Substitutions in a minibinder against a DUF1150 family protein

The target was a DUF1150 family protein from Paracoccaceae, with the sequence: MTDKTNPKAFPAASGQPIVYVREAQRETLPDELKRAPGPIYALHDEAGNQLALTPDRKLAFALARRNDFEPHSVH

The starting binder sequence was: NLPSEFDIEKIAEKLKKKGLIREPFKPEKRPFSDDYDEYEFPLTVNGEPGVLVIIREKDSPGPPFIIFKNSKDKSGLDKVIELLNQ

Predicted complex (target, then binder):
């Protein structure tokens, strides 16, 4: 069976891999961050893997771009 | 009401007790920028080498930026969090 001839990859408009930035649910954080004041943001790849956590949403976008990702906000 | 503080040494102790840290290791603060410090923890997670990077503002107990870098296993950060919360 050769059903692997149809790759599902969907490149971003820029050709860079996409990362999504959204507020993390408190229950998914390390215990050390669950009581942190204010929101914590998570960066996810297209497969849903969590790549990073940050308290600074603007920094998340900046660092994603510096690492050759195309960041997208998820509401 | 006591302020909650992120504690690098406690994280390092947890990681060591879980057997994740690649030896030899000592926690080492490195400059990331004028305002931020960086800590790197070389780990083996899910049988793959990686580096947990923690970046925090100097002289502040506030929450840090946390990244897990590895060449193959994109689920590594989720696994580290699971292990830290045990």
């Amino acid at each position: 069976m050769t059903d692997k001839t149809n790759p599902k990859a969907f490149p971003a408009a820029s050709g860079q891999p996409i990362v999504y930035v959204r507020e993390a649910q408190r229950e998914t954080l390390p215990d050390e961050l669950k009581r942190a004041p204010g929101p914590i943001y998570a960066l996810h790849d297209e497969a849903g893997n969590q790549l990073a956590l940050t308290p600074d949403r603007k920094l998340a976008f900046a660092l994603a771009r510096r690492n050759d990702f195309e960041p997208h906000s998820v509401h | 009401n006591l302020p909650s503080e992120f504690d690098i040494e406690k994280i390092a102790e947890k990681l060591k007790k879980k057997g994740l840290i690649r030896e030899p290791f000592k926690p080492e603060k490195r400059p990331f920028s004028d305002d931020y410090d960086e800590y790197e923890f070389p780990l083996t997670v899910n049988g793959e080498p990686g580096v947990l990077v923690i970046i925090r503002e100097k002289d502040s107990p506030g929450p840090p930026f946390i990244i897990f870098k590895n060449s193959k296993d994109k689920s590594g950060l989720d696994k580290v969090i699971e292990l830290l919360n045990q």

All structures and binding outcomes below came from computation, and none was measured.

The first mutant, Ile67Met in the binder's third strand, was a better predicted binder than the starting design. Both side chains packed against target Ala52, and binder Pro64 lost its contact with target Leu33, so the contacts did not explain the gain. Met67 was carried forward.

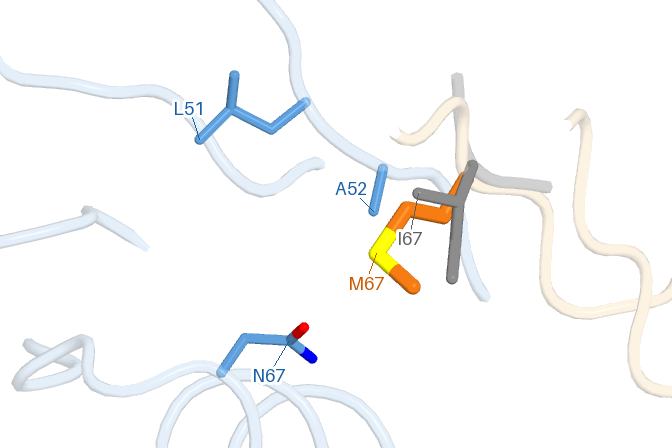
Ile67Met with target Leu51, Ala52 and Asn67, showing the old side chain in gray, the new one in orange and target residues in blue. Here and below, any dashes link polar atoms that lie close in one sampled model; some don't hold up in repeat predictions, and the text doesn't count them.

A mutant combining Glu38Met, Pro64Leu, Phe65Trp and Asp78Lys scored level with the best design so far and was not kept. Leu64 formed a backbone hydrogen bond to target Thr54 and packed on Leu59, while Trp65 exchanged target Leu59 for Leu43 and Ala60. Lys78 lacked the aspartate's hydrogen bond to target Gln50, and position 38 made no lasting contact in either form. Gains and losses may have cancelled.

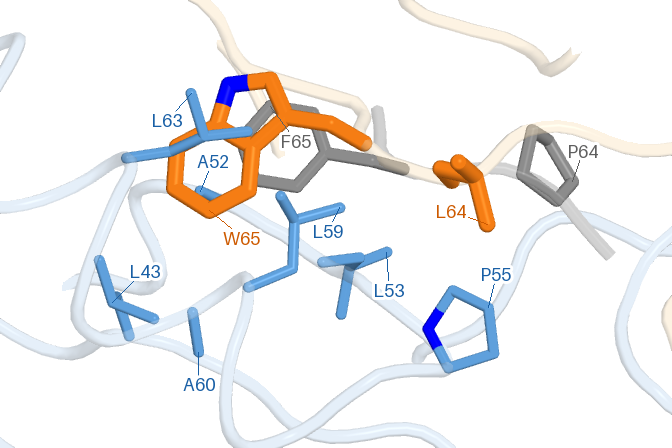
Phe65Trp and Pro64Leu with target Leu43, Ala52, Leu59, Ala60 and Leu63.

Together, Ile11Tyr, Leu77Val and Ile81Trp were expected to reduce affinity. Tyr11 still lay against target Glu32, but the shorter Val77 met target Asn49 instead of Gln50, Leu51 and Ala52. Trp81 left target Pro30 for Gln50, Ala52 and Leu53, and binder Asp78 and Asn85 each lost a hydrogen bond. The second helix may have been seated less well, although no substitution could be blamed individually.

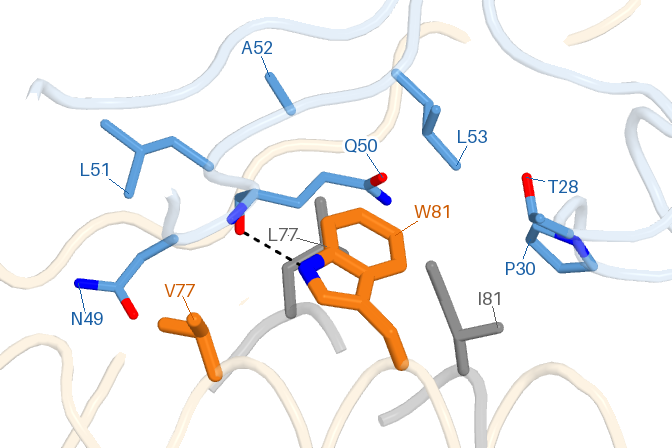
Ile81Trp and Leu77Val with target Pro30, Asn49, Gln50, Leu51, Ala52 and Leu53.

Phe6Arg, in the binder's N-terminal loop, was predicted to bind worse. The phenyl ring had rested on target Glu32 and Leu33, whereas arginine found no stable partner despite the nearby acid. Nonpolar packing appeared more useful here than a positive charge.

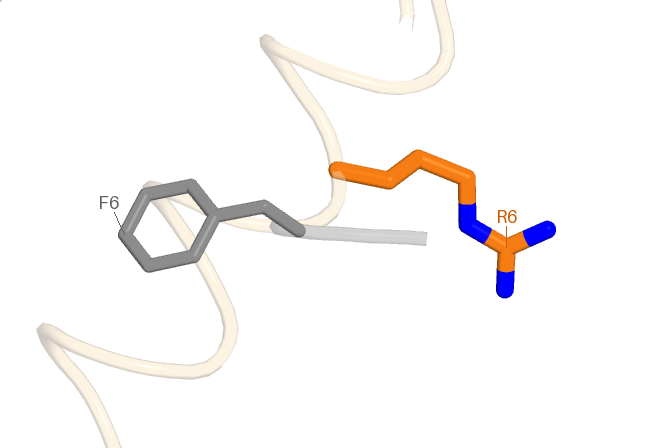
Phe6Arg, with the old binder laid onto the new pose and no target residue close enough to be drawn.

Ile81Leu, in the second helix, scored below the best design so far. Leucine kept the contact with target Pro30 and added Leu53, but binder Asn85 stopped packing on target Asp31. The different branching may have disturbed the fit one helical turn away.

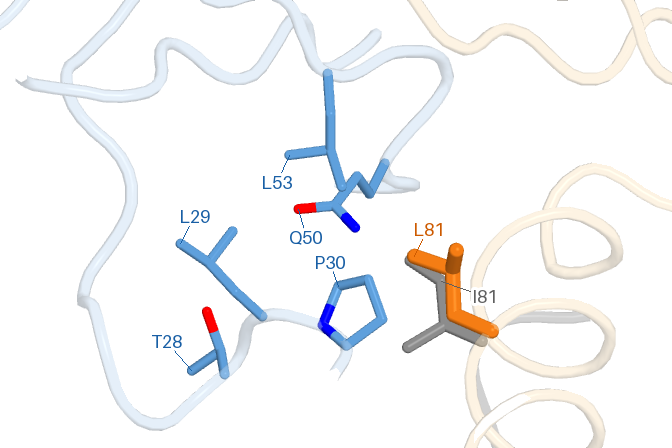
Ile81Leu with target Leu29, Pro30, Gln50 and Leu53.

Phe6Trp gave a poorer predicted binder. The indole preserved the contacts with target Glu32 and Leu33 and also reached Pro30. No lost contact accounted for the result, but a larger ring was evidently no advantage.

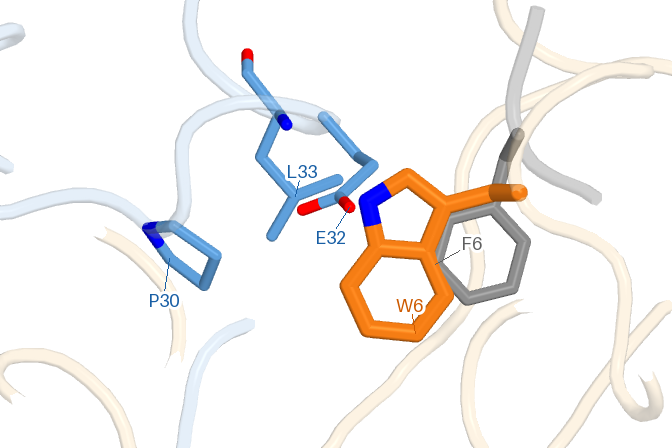
Phe6Trp with target Pro30, Glu32 and Leu33.

Asn85Pro, near the end of the second helix, was computed to be highly unfavorable, and the mutant could not be placed reliably on the target. Asn85 had hydrogen-bonded to the backbone of target Leu29 and Asp31 and packed on Pro30 and Asp31. Proline cannot donate hydrogen bonds and tends to disrupt helices, and either property could have contributed.

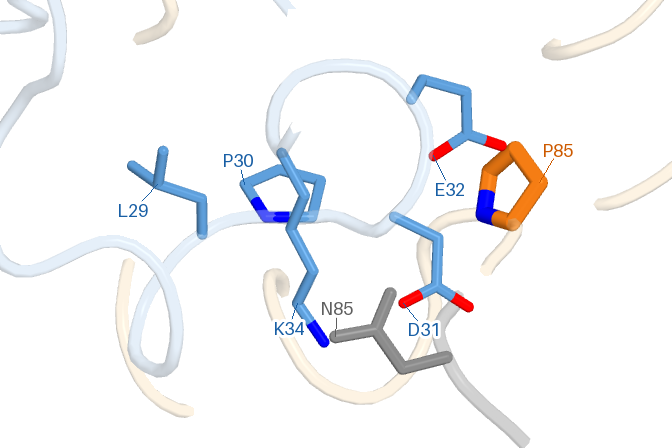
Asn85Pro, laid onto the earlier design's pose, with target Leu29, Pro30 and Asp31.

The mutant carrying Phe6His, Pro63Ala and Phe68Trp was predicted to bind worse. His6 lost the packing on target Glu32 and Leu33, and Ala63 retained target Pro55 but not Ala36 or Ile40. Position 68, previously in marginal contact, formed a main-chain hydrogen bond with target Leu51, while binder Asn85 lost its bond to target Leu29. Reduced packing in the two loops plausibly outweighed the gains along the strand.

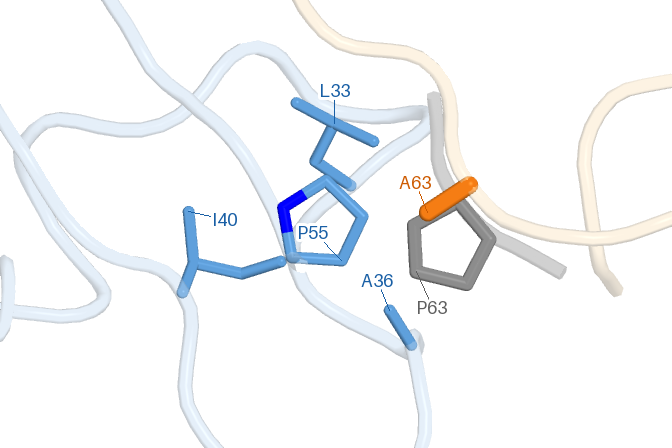
Pro63Ala with target Leu33, Ala36, Ile40 and Pro55.

Combining Ile11Val, Tyr36His, Ile55Arg and Asn85Met was expected to reduce affinity sharply, and no trustworthy complex was obtained. Ile11 had packed on target Glu32, Tyr36 had engaged target Asp56 and Leu59, and Ile55 had lain against target Leu63. Removing the Asn85 amide or putting a charge beside that leucine could each have been costly, but the effects were not separable.

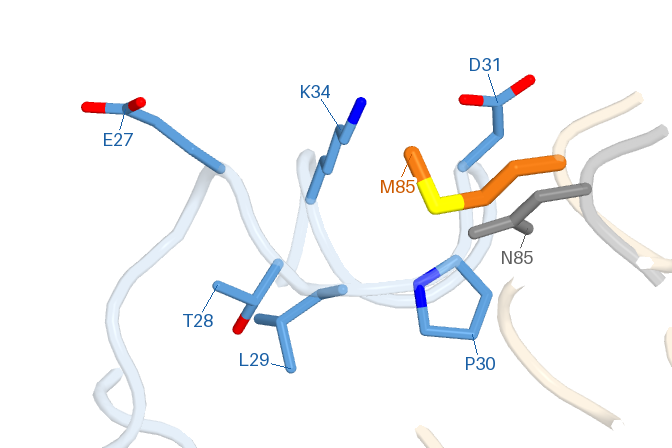
Asn85Met with target Leu29, Pro30 and Asp31.

Asn85Glu scored far below the best design so far. Glutamate kept target Pro30 and a hydrogen bond to the Asp31 backbone, but lost the bond to Leu29 and brought its negative charge close to Asp31. Binder Phe6 and Lys14 also disengaged from target Glu32, and a new salt bridge from binder Glu38 to target Arg66 did not compensate. With the proline and methionine mutants, this suggested that the site needed a neutral amide able to bond to the target backbone.

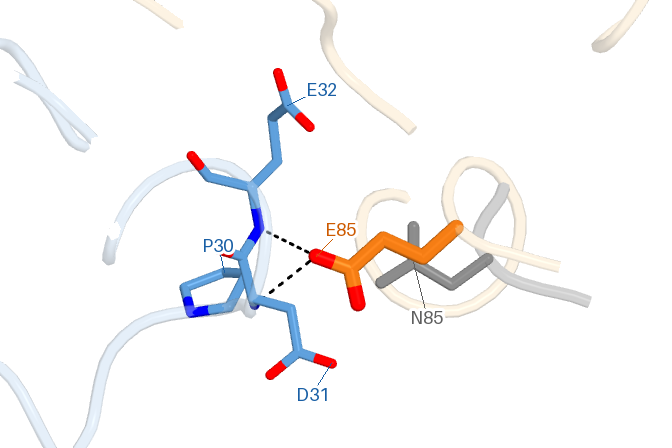
Asn85Glu, with the old binder laid onto the new pose, beside target Pro30, Asp31 and Glu32.

Phe65Ala, in the third strand, was expected to enhance affinity. Alanine kept target Thr54 and Leu59 while giving up Ala52 and Leu63. Elsewhere, binder Phe32 gained a backbone hydrogen bond to target Arg66, and binder Pro64 and Ile66 packed on target Leu33 and Leu53, respectively. Removing the ring may have let the neighboring residues settle against the target. Ala65 joined Met67 in the best design so far.

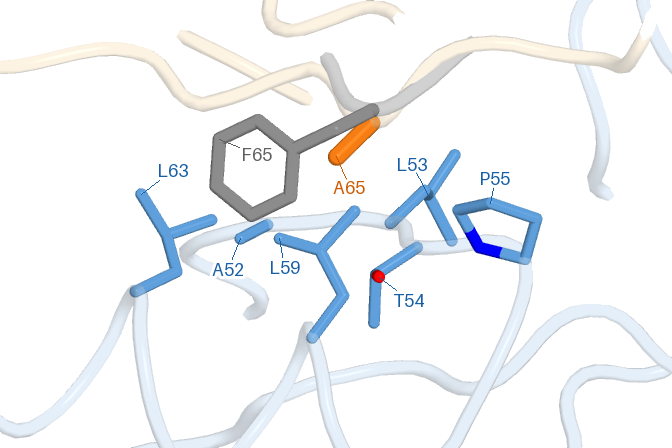
Phe65Ala with target Ala52, Thr54, Leu59 and Leu63.

Tyr36Val, in the first strand, was a poorer predicted binder. Tyrosine had packed on target Leu59, which valine was probably too short to reach. A new contact between binder Ile55 and target Leu63 did not make up the loss.

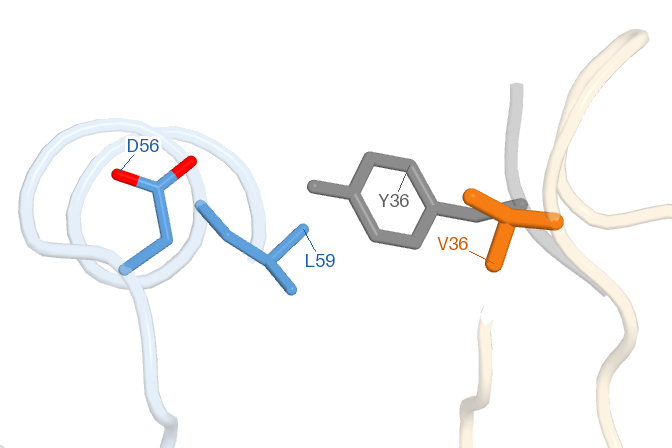
Tyr36Val with target Asp56 and Leu59.

Ala65Asn was computed to be unfavorable. Asparagine retained the packing on target Thr54 and Leu59 and added a hydrogen bond to Thr54, while binder Ile66 shifted from target Leu53 to Leu33. The cost of placing a polar amide against a partly hydrophobic surface may have exceeded the value of that bond.

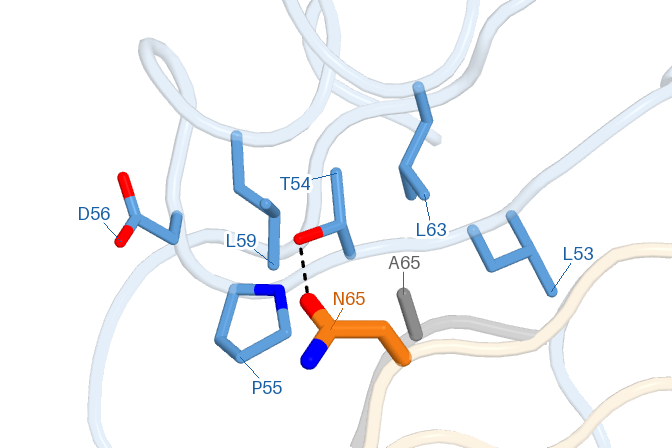
Ala65Asn with target Leu53, Thr54 and Leu59.

Asp78Lys, this time alone, left predicted binding essentially unchanged and was not adopted. The hydrogen bond to target Gln50 disappeared, as did the packing of binder Ile66 on target Leu53. That hydrogen bond seemed to contribute little, perhaps because water could replace it.

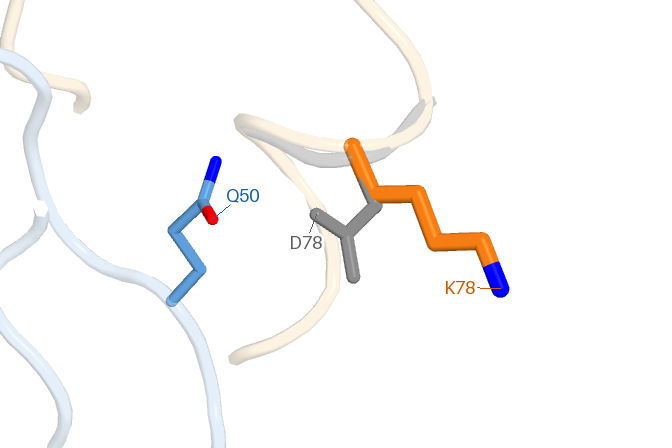
Asp78Lys with target Gln50.

Phe68Leu scored about the same as the best design so far, which was retained. Both residues hydrogen-bonded to target Leu51 through the main chain, an interaction that does not require a particular side chain. Binder Phe32 gained target Leu59 as binder Ile66 lost target Leu53.

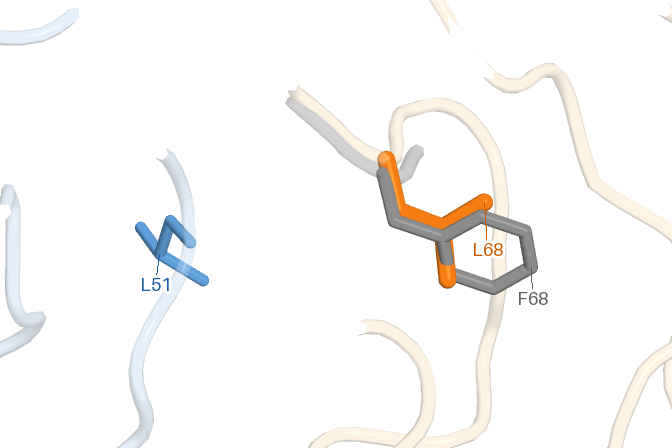
Phe68Leu with target Leu51.

A mutant with Asn1His, Pro24Asp, Leu43Val and Ile55Tyr was predicted to bind better. Positions 1, 24 and 43 had no persistent target contact before or after. In the second strand, Tyr55 packed on target Leu63, which isoleucine had only grazed, and binder Tyr36 regained its hydrogen bond to target Asp56. Binder Ala65 and Met67 lost target Leu59 and Leu63, respectively. The longer reach of Tyr55 was a plausible but untested explanation, and all four substitutions were carried forward.

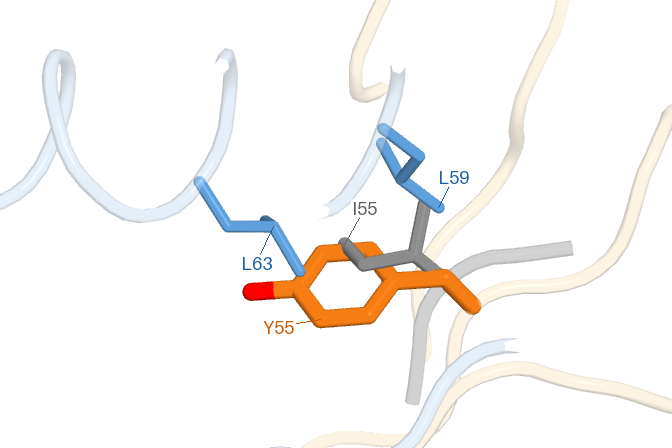
Ile55Tyr with target Leu59 and Leu63.

Ile11Phe, Ile54Val and Phe68Met together scored above the best design so far. Phe11 packed on target Glu32 as isoleucine had, position 54 stayed off the interface, and Met68 preserved the main-chain bond to target Leu51. Binder Met67 recovered target Leu63 and binder Asp78 engaged target Gln50 more extensively, although binder Phe32 lost its bond to target Arg66. The benefit may have been indirect and could not be assigned to one substitution. All three were kept.

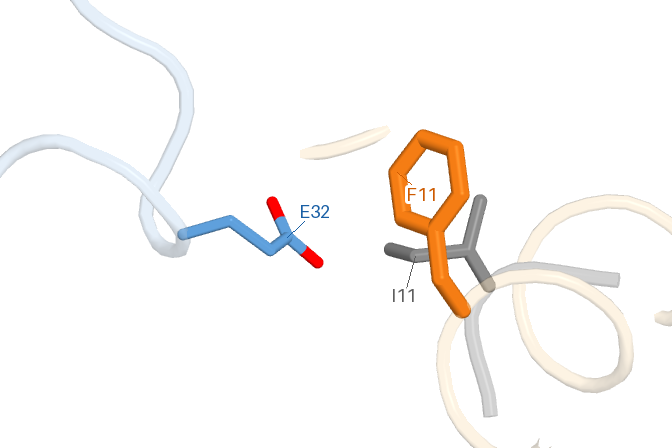
Ile11Phe with target Glu32.

Ala65Lys was predicted to bind far worse, and its position on the target was uncertain. Alanine had packed against target Thr54, near Leu53 and Leu59. Size alone was an unlikely cause, since phenylalanine and tryptophan had been accommodated in earlier mutants. As with asparagine, polarity seemed poorly suited to this site, and a charge more so.

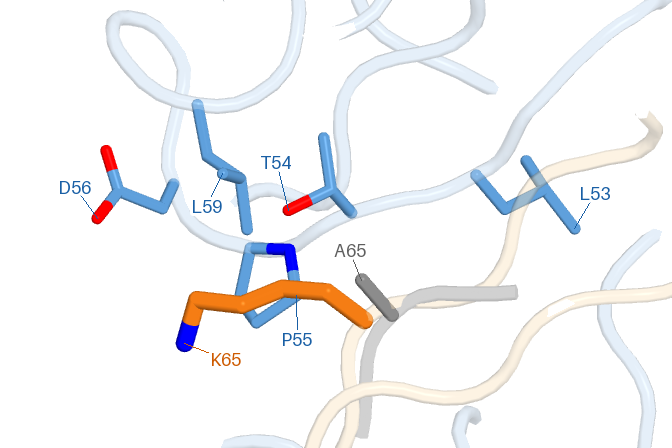
Ala65Lys with target Leu53, Thr54 and Leu59.

The best design overall carried Asn1His, Ile11Phe, Pro24Asp, Leu43Val, Ile54Val, Ile55Tyr, Phe65Ala, Ile67Met and Phe68Met. It was a far better predicted binder than the starting design, and its interface was modelled with confidence. Its sequence was: HLPSEFDIEKFAEKLKKKGLIREDFKPEKRPFSDDYDEYEFPVTVNGEPGVLVVYREKDSPGPPAIMMKNSKDKSGLDKVIELLNQ

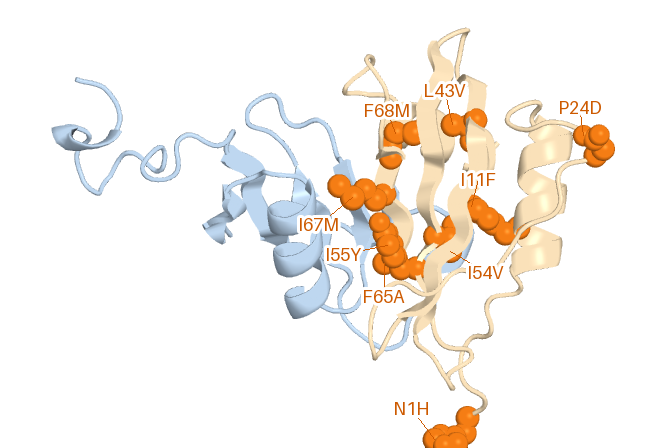
The whole final complex, with the target in pale blue, the binder in pale orange and side chains that differ from the start as orange spheres.

Overall, the predictions favored a binder strand paired with the target's strand, with binder Ile66 and Met68 bonding through the main chain to target Leu53 and Leu51. Along it, they preferred a small nonpolar alanine at position 65 against target Thr54, and methionine at 67 against target Ala52, Leu63 and Asn67. The side chain at 68 mattered less. Binder Phe32, Tyr36 and Tyr55 covered the target helix bearing Leu59 and Leu63, and binder Pro63 and Pro64 lay against the surface around target Pro55 and Leu33.

Around target residues 29 to 33, the predictions favored a neutral asparagine at binder position 85 for bonding to the backbone, isoleucine at 81 against Pro30, and phenylalanine at 6 against Glu32. Binder Phe11 and the Lys14 salt bridge also met that glutamate, and binder Leu77 spanned target Gln50 to Ala52. The predictions disfavored replacing binder Asn85, Ile81 or Phe6, shortening Tyr36, and putting a polar or charged side chain at position 65. An added contact or hydrogen bond did not by itself ensure better predicted binding.